The target was a protein containing an RNA polymerase alpha subunit C-terminal domain, and the sequence used may represent just one domain of it.

Target sequence: MRATLTREELFLLRTPVGNLPASRKLRRGCAQMGFRTLQEIMELGWGKLIHQQGFTYRWMNELTALLEQYQLLHLLQANPSADYR

The starting binder was a helical miniprotein of 92 residues: DFEKLFAIMIRAFRRFRKIAKEAKKSGDKASLKELLKKLRKRFMEELKASGLHEDFPEAEAFIAQVFEQVIDDFEDDEDDEDEEAERRRRRA

The site was largely helical. On the target, Trp46, Tyr57, Met60, Leu73 and Leu76 offered hydrophobic surface, alongside the polar Asn61 and Thr64 and the charged Arg58 and Glu68. The binder met it with its first and third helices. All structures and binding effects described here were model predictions, and experiments might show something different.

The first variant, F62M, scored above the starting design. In the binder's third helix, Phe62 had rested against target Tyr57, whereas methionine reached target Trp46. A flexible, unbranched side chain may have fitted this aromatic surface more easily than a rigid ring. The variant became the parent sequence, the one on which further substitutions were made and judged.

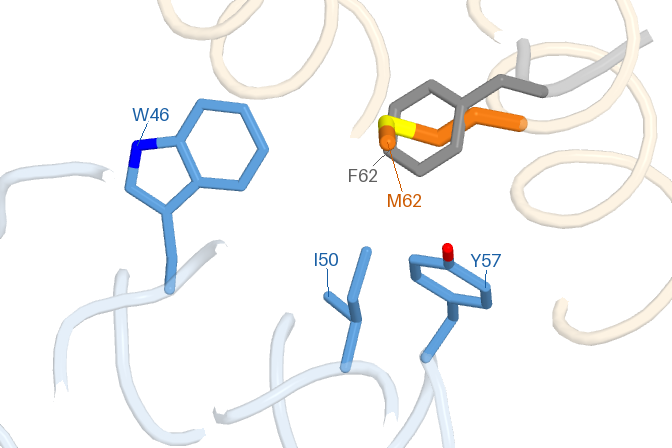
F62M beside target Trp46, Ile50 and Tyr57, with the old side chain in gray, the new one in orange and target residues in blue. The close-ups each come from a single predicted structure, whose polar contacts are dashed; only those that persist from model to model count as bonds in the text.

D82E left the modelled interaction essentially unchanged. Neither acid made a lasting contact with the target from this third-helix position. A salt bridge appeared between binder Asp73 and target Lys25 without evident benefit, and the parent sequence was retained.

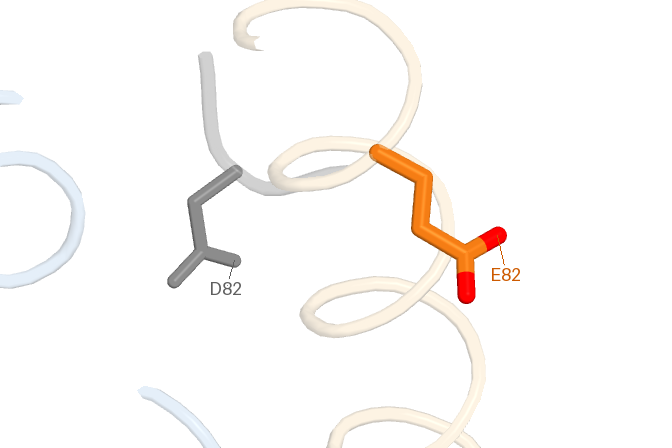
D82E, with the old binder laid onto the new pose and no target residue near enough to draw.

A variant combining L5F, D79Y and E83D scored level with the parent sequence and was set aside. Binder Leu5 had lain against target Trp46, and phenylalanine touched Tyr57 as well, while positions 79 and 83 stayed out of contact. The pose shifted, and binder Phe13 and Val66 lost Tyr57, so the larger ring may merely have traded one contact for another.

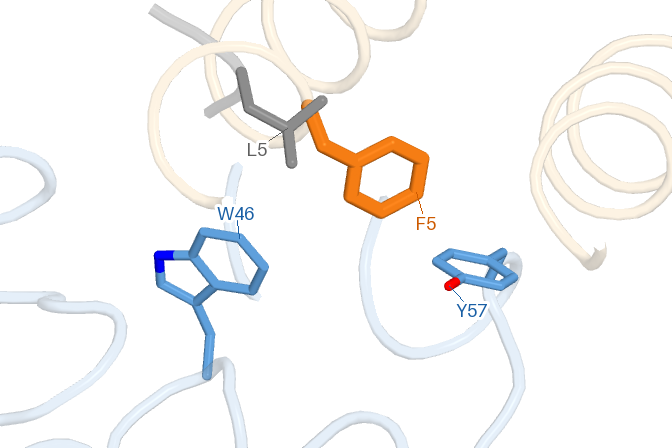
L5F with target Trp46 and Tyr57.

With D1S, M9L and E78Q, the modelled interaction got stronger, and all three were carried forward. In the first helix, Met9 had by then been touching target Tyr57; leucine settled against Met60 instead. Binder residue 1 made no steady contact in either form, and residue 78 gave up a marginal approach to target Arg58. Leucine's hydrophobic fit was a plausible cause, though it was not tested alone.

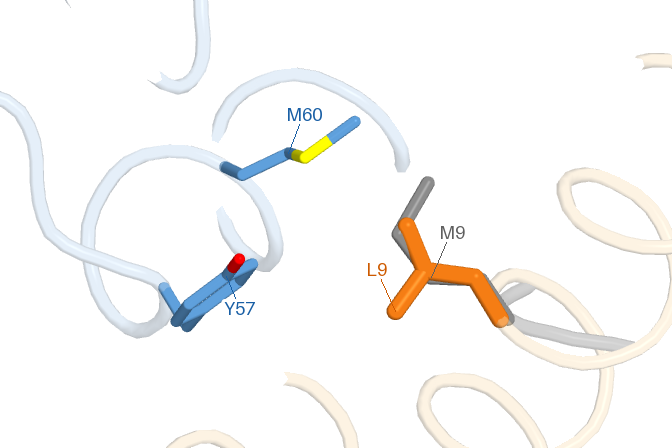
M9L with target Tyr57 and Met60.

The variant carrying L9V, Q65I and Q69L scored far below the parent sequence and was discarded. It could not be placed reliably on the target, so its new contacts were unknown. Previously, binder Leu9 had met target Met60, both glutamines had lain against target Tyr57, and Gln69 had hydrogen-bonded to that residue's backbone. Leucine cannot make such a bond and valine has a shorter reach, so either loss could have contributed.

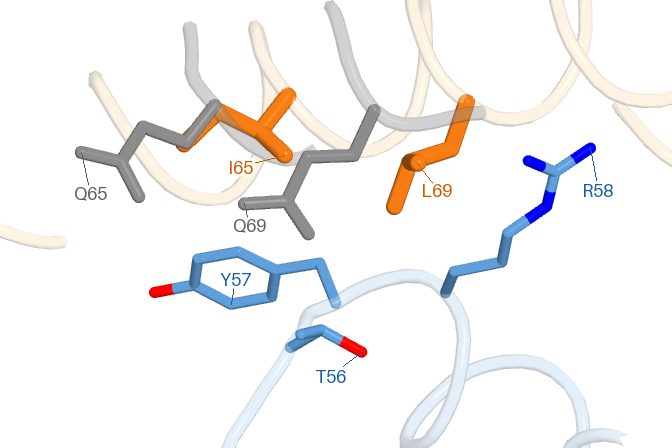
Q69L and Q65I with target Thr56, Tyr57 and Arg58.

L5N, F6V and R17N together gave what was expected to be a much weaker binder, again without a dependable pose, and were dropped. In the parent sequence, Leu5 and Phe6 covered target Trp46, with Phe6 extending to Leu73 and Leu76. Binder Arg17 hydrogen-bonded to target Asn61 and Thr64 and formed a salt bridge with Glu68. The substitutions removed hydrophobic surface and positive charge at once, leaving their separate costs unresolved.

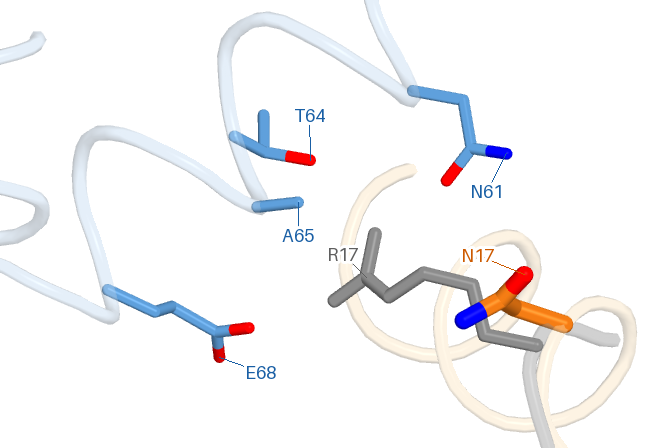
R17N, with the variant laid onto the earlier design's pose, near target Asn61, Thr64, Ala65 and Glu68.

Pairing Q65D with Q69S made the modelled interaction much weaker, and the pair was not kept. Asp65 still lay against target Tyr57, but Ser69 lost both glutamine's packing on that residue and the hydrogen bond to its backbone. Serine was probably too short, and a carboxylate beside the aromatic ring may have added a penalty.

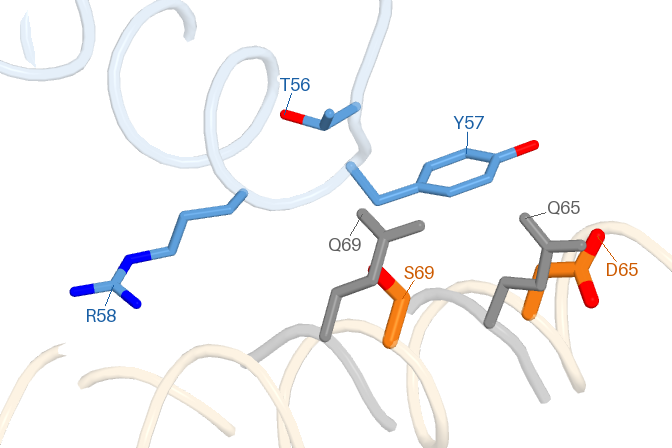
Q69S and Q65D with target Thr56, Tyr57 and Arg58.

F16V with R88M scored above the parent sequence and replaced it. Binder residue 16 only grazed target Asn61, before and after, and residue 88 had no steady partner. Elsewhere, binder Glu58 gained a hydrogen bond to target His51, Met62 regained Trp46, and the backbone of Gln69 bonded to target Arg58, while binder Val66 and Asp73 lost packing contacts. Any benefit seemed indirect, perhaps a small resettling of the helices.

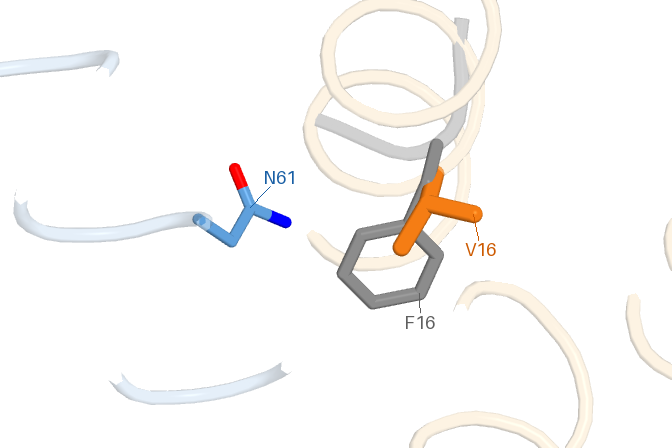
F16V with target Asn61.

The combination of F2E, Q65D and D80S was expected to be a far weaker binder and was rejected. Glu2 kept phenylalanine's contacts with target Trp46 and Ala78 and added a hydrogen bond to Asn79. Asp65 stayed on target Tyr57, and residue 80 remained out of contact. However, the bond from binder Glu58 to target His51 disappeared, as did the packing of Met62 on Trp46. Q65D had now featured in two large declines, which cast suspicion on it without isolating it.

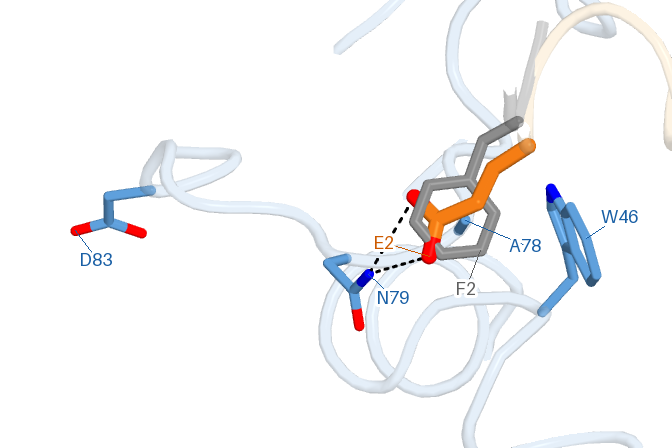
F2E with target Trp46, Ala78, Asn79 and Asp83.

I10V, on its own, scored below the parent sequence. In the first helix, Ile10 had spanned target Thr64 and Leu73, but valine reached only Leu73. The bond from the binder's Gln69 backbone to target Arg58 was also lost. One extra carbon apparently helped to fill this part of the surface, and isoleucine stayed.

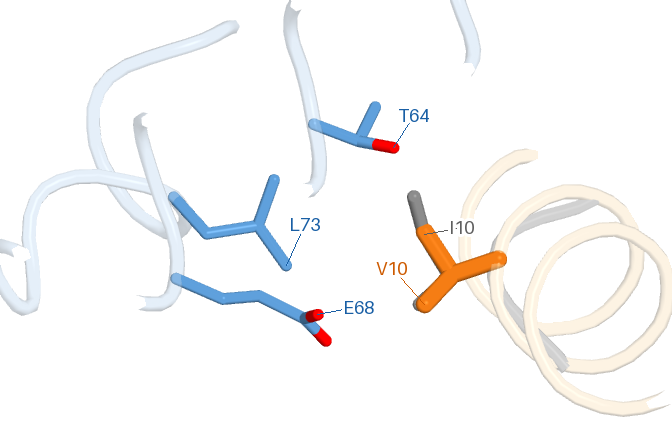
I10V with target Thr64, Glu68 and Leu73.

When F13Y and M62F were introduced together, the modelled interaction became much weaker, and neither was adopted. Binder Phe13 had nestled among target Tyr57, Met60, Asn61 and Thr64; tyrosine left Met60 and Thr64 and touched Arg58. Met62 had by then been spanning target Trp46, Ile50 and Tyr57, whereas phenylalanine lay against Ile50 and His51, with a backbone hydrogen bond to Tyr57. The pose shifted, taking binder Ile10 off its former partners. The added hydroxyl may have been hard to accommodate, but phenylalanine at position 62 had already compared poorly with methionine.

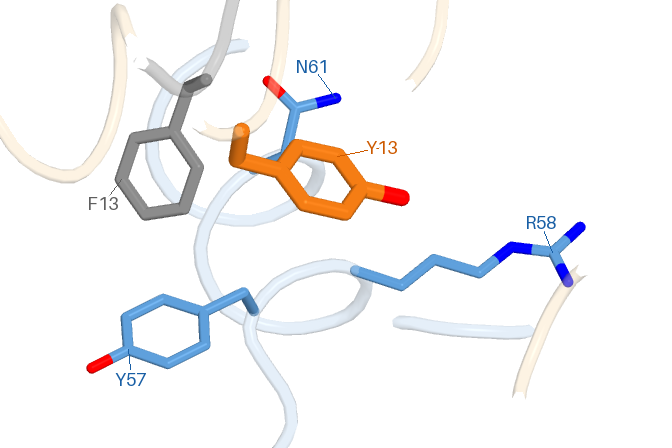
F13Y, with the old binder laid onto the new pose, near target Tyr57, Arg58 and Asn61.

The variant with Q78I and D80S scored below the parent sequence, which remained in place. Neither third-helix position held a steady target contact before or after, so local interactions did not explain the decline. Farther away, binder Glu58 and Met62 lost target His51 and Trp46, and new salt bridges to target Arg58 and Lys25 evidently did not compensate.

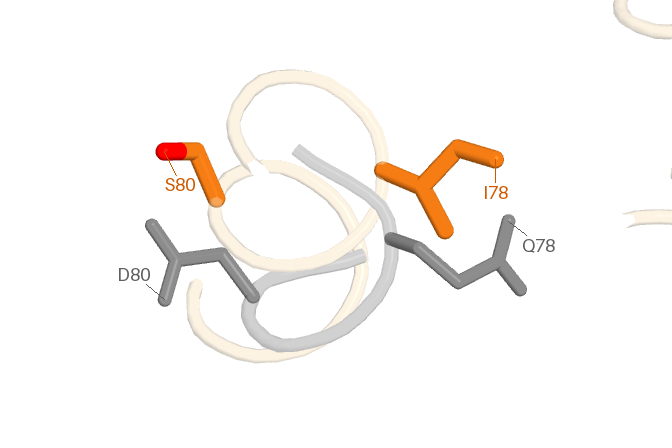
Q78I and D80S, with the old binder laid onto the new pose and no target residue within drawing range.

E3D, E58Q and Q65N together made no appreciable difference to the modelled interaction and were not carried forward. Binder residue 3 stayed off the target, Gln58 lost the hydrogen bond to target His51, and Asn65 kept glutamine's contact with Tyr57. The His51 bond thus appeared dispensable. Asparagine's acceptability at position 65 also suggested that, if aspartate was harmful there, the cause was charge rather than length.

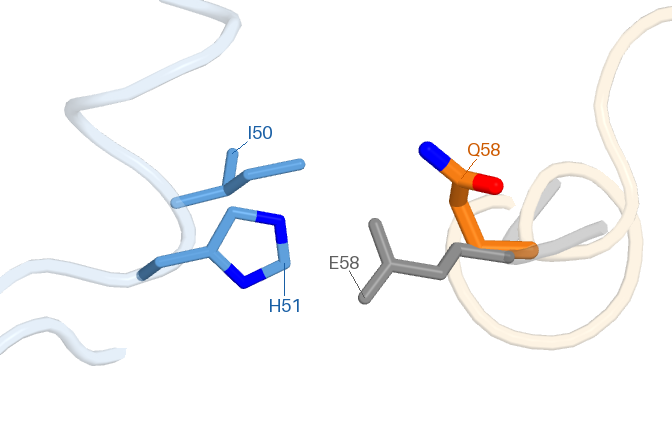
E58Q with target Ile50 and His51.

F2E alone scored about the same as the parent sequence, so phenylalanine stayed. Glutamate again preserved the contacts with target Trp46 and Ala78 and hydrogen-bonded to Asn79, while contacts elsewhere were both gained and lost. This position near the binder's end did not seem to need a ring, and the earlier decline with F2E more likely involved Q65D or D80S.

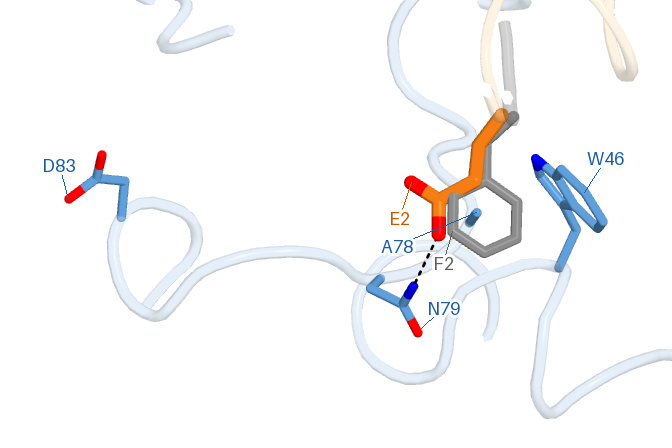
F2E with target Trp46, Ala78, Asn79 and Asp83.

The single substitution R17Q produced what was expected to be a much weaker binder, and arginine was retained. Binder Arg17 had lain along target Asn61 and Ala65, hydrogen-bonding to Asn61 and Thr64 and pairing with Glu68. Glutamine kept only a hydrogen bond to Asn61. The pose shifted, and binder Ile10 and Phe13 lost target Leu73 and Thr64, respectively. Arginine's reach and charge probably held the first helix in register.

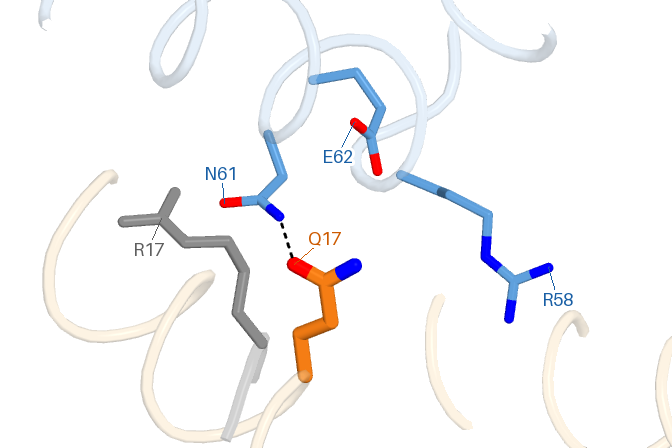
R17Q, with the old binder laid onto the new pose, near target Arg58, Asn61 and Glu62.

A variant bearing F43V, E58Q and A61D scored far below the parent sequence and was not kept. Gln58 again lost target His51, a change tolerated before, and binder positions 43 and 61 had no steady target contact in either form. The contacts offered little explanation. Shrinking Phe43 in the second helix or adding charge at position 61 may have disturbed the binder's own fold.

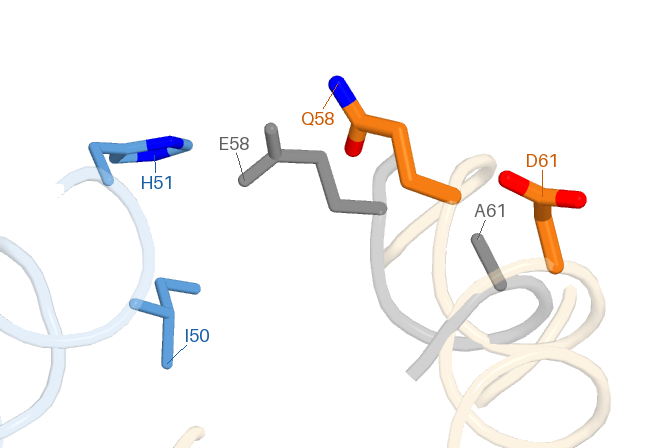
E58Q and A61D with target Ile50 and His51.

The best design overall carried D1S, M9L, F16V, F62M, E78Q and R88M. It scored far above the starting design, and its interface was predicted with confidence.

Final sequence: SFEKLFAILIRAFRRVRKIAKEAKKSGDKASLKELLKKLRKRFMEELKASGLHEDFPEAEAMIAQVFEQVIDDFEDDQDDEDEEAERMRRRA

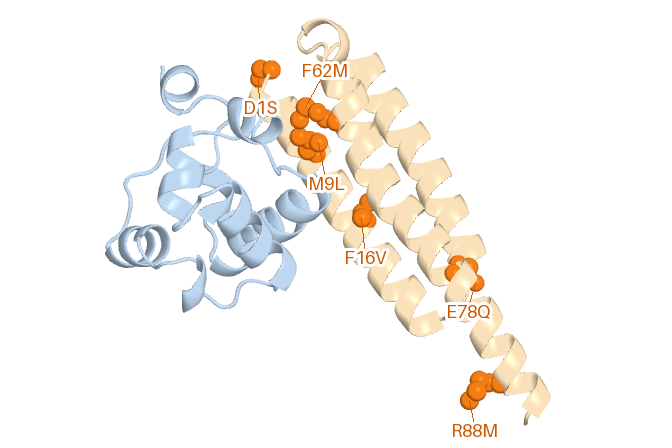
The whole final complex, with the target in pale blue, the binder in pale orange and side chains that differ from the start as orange spheres.

The predictions favored a hydrophobic first helix secured by a long, positively charged side chain. Binder Arg17 engaged target Asn61, Thr64 and Glu68, with Arg14 also pairing with Glu68, and Ile10 suited Thr64 and Leu73 better than valine did. Leu5 and Phe6 covered target Trp46, and Phe13 lay between Tyr57 and Thr64, although none of these three was tested alone. On the third helix, the predictions favored flexible methionine at position 62 against target Trp46, Ile50 and Tyr57. They also appeared to favor a neutral amide at position 65 and glutamine at position 69, within hydrogen-bonding reach of the target backbone. Positions 2 and 58 were more forgiving. The changes to avoid were shortening Ile10 or Arg17, restoring the ring at position 62 and, less certainly, placing aspartate at position 65, adding a hydroxyl to Phe13 or disturbing residues that might support the binder's fold.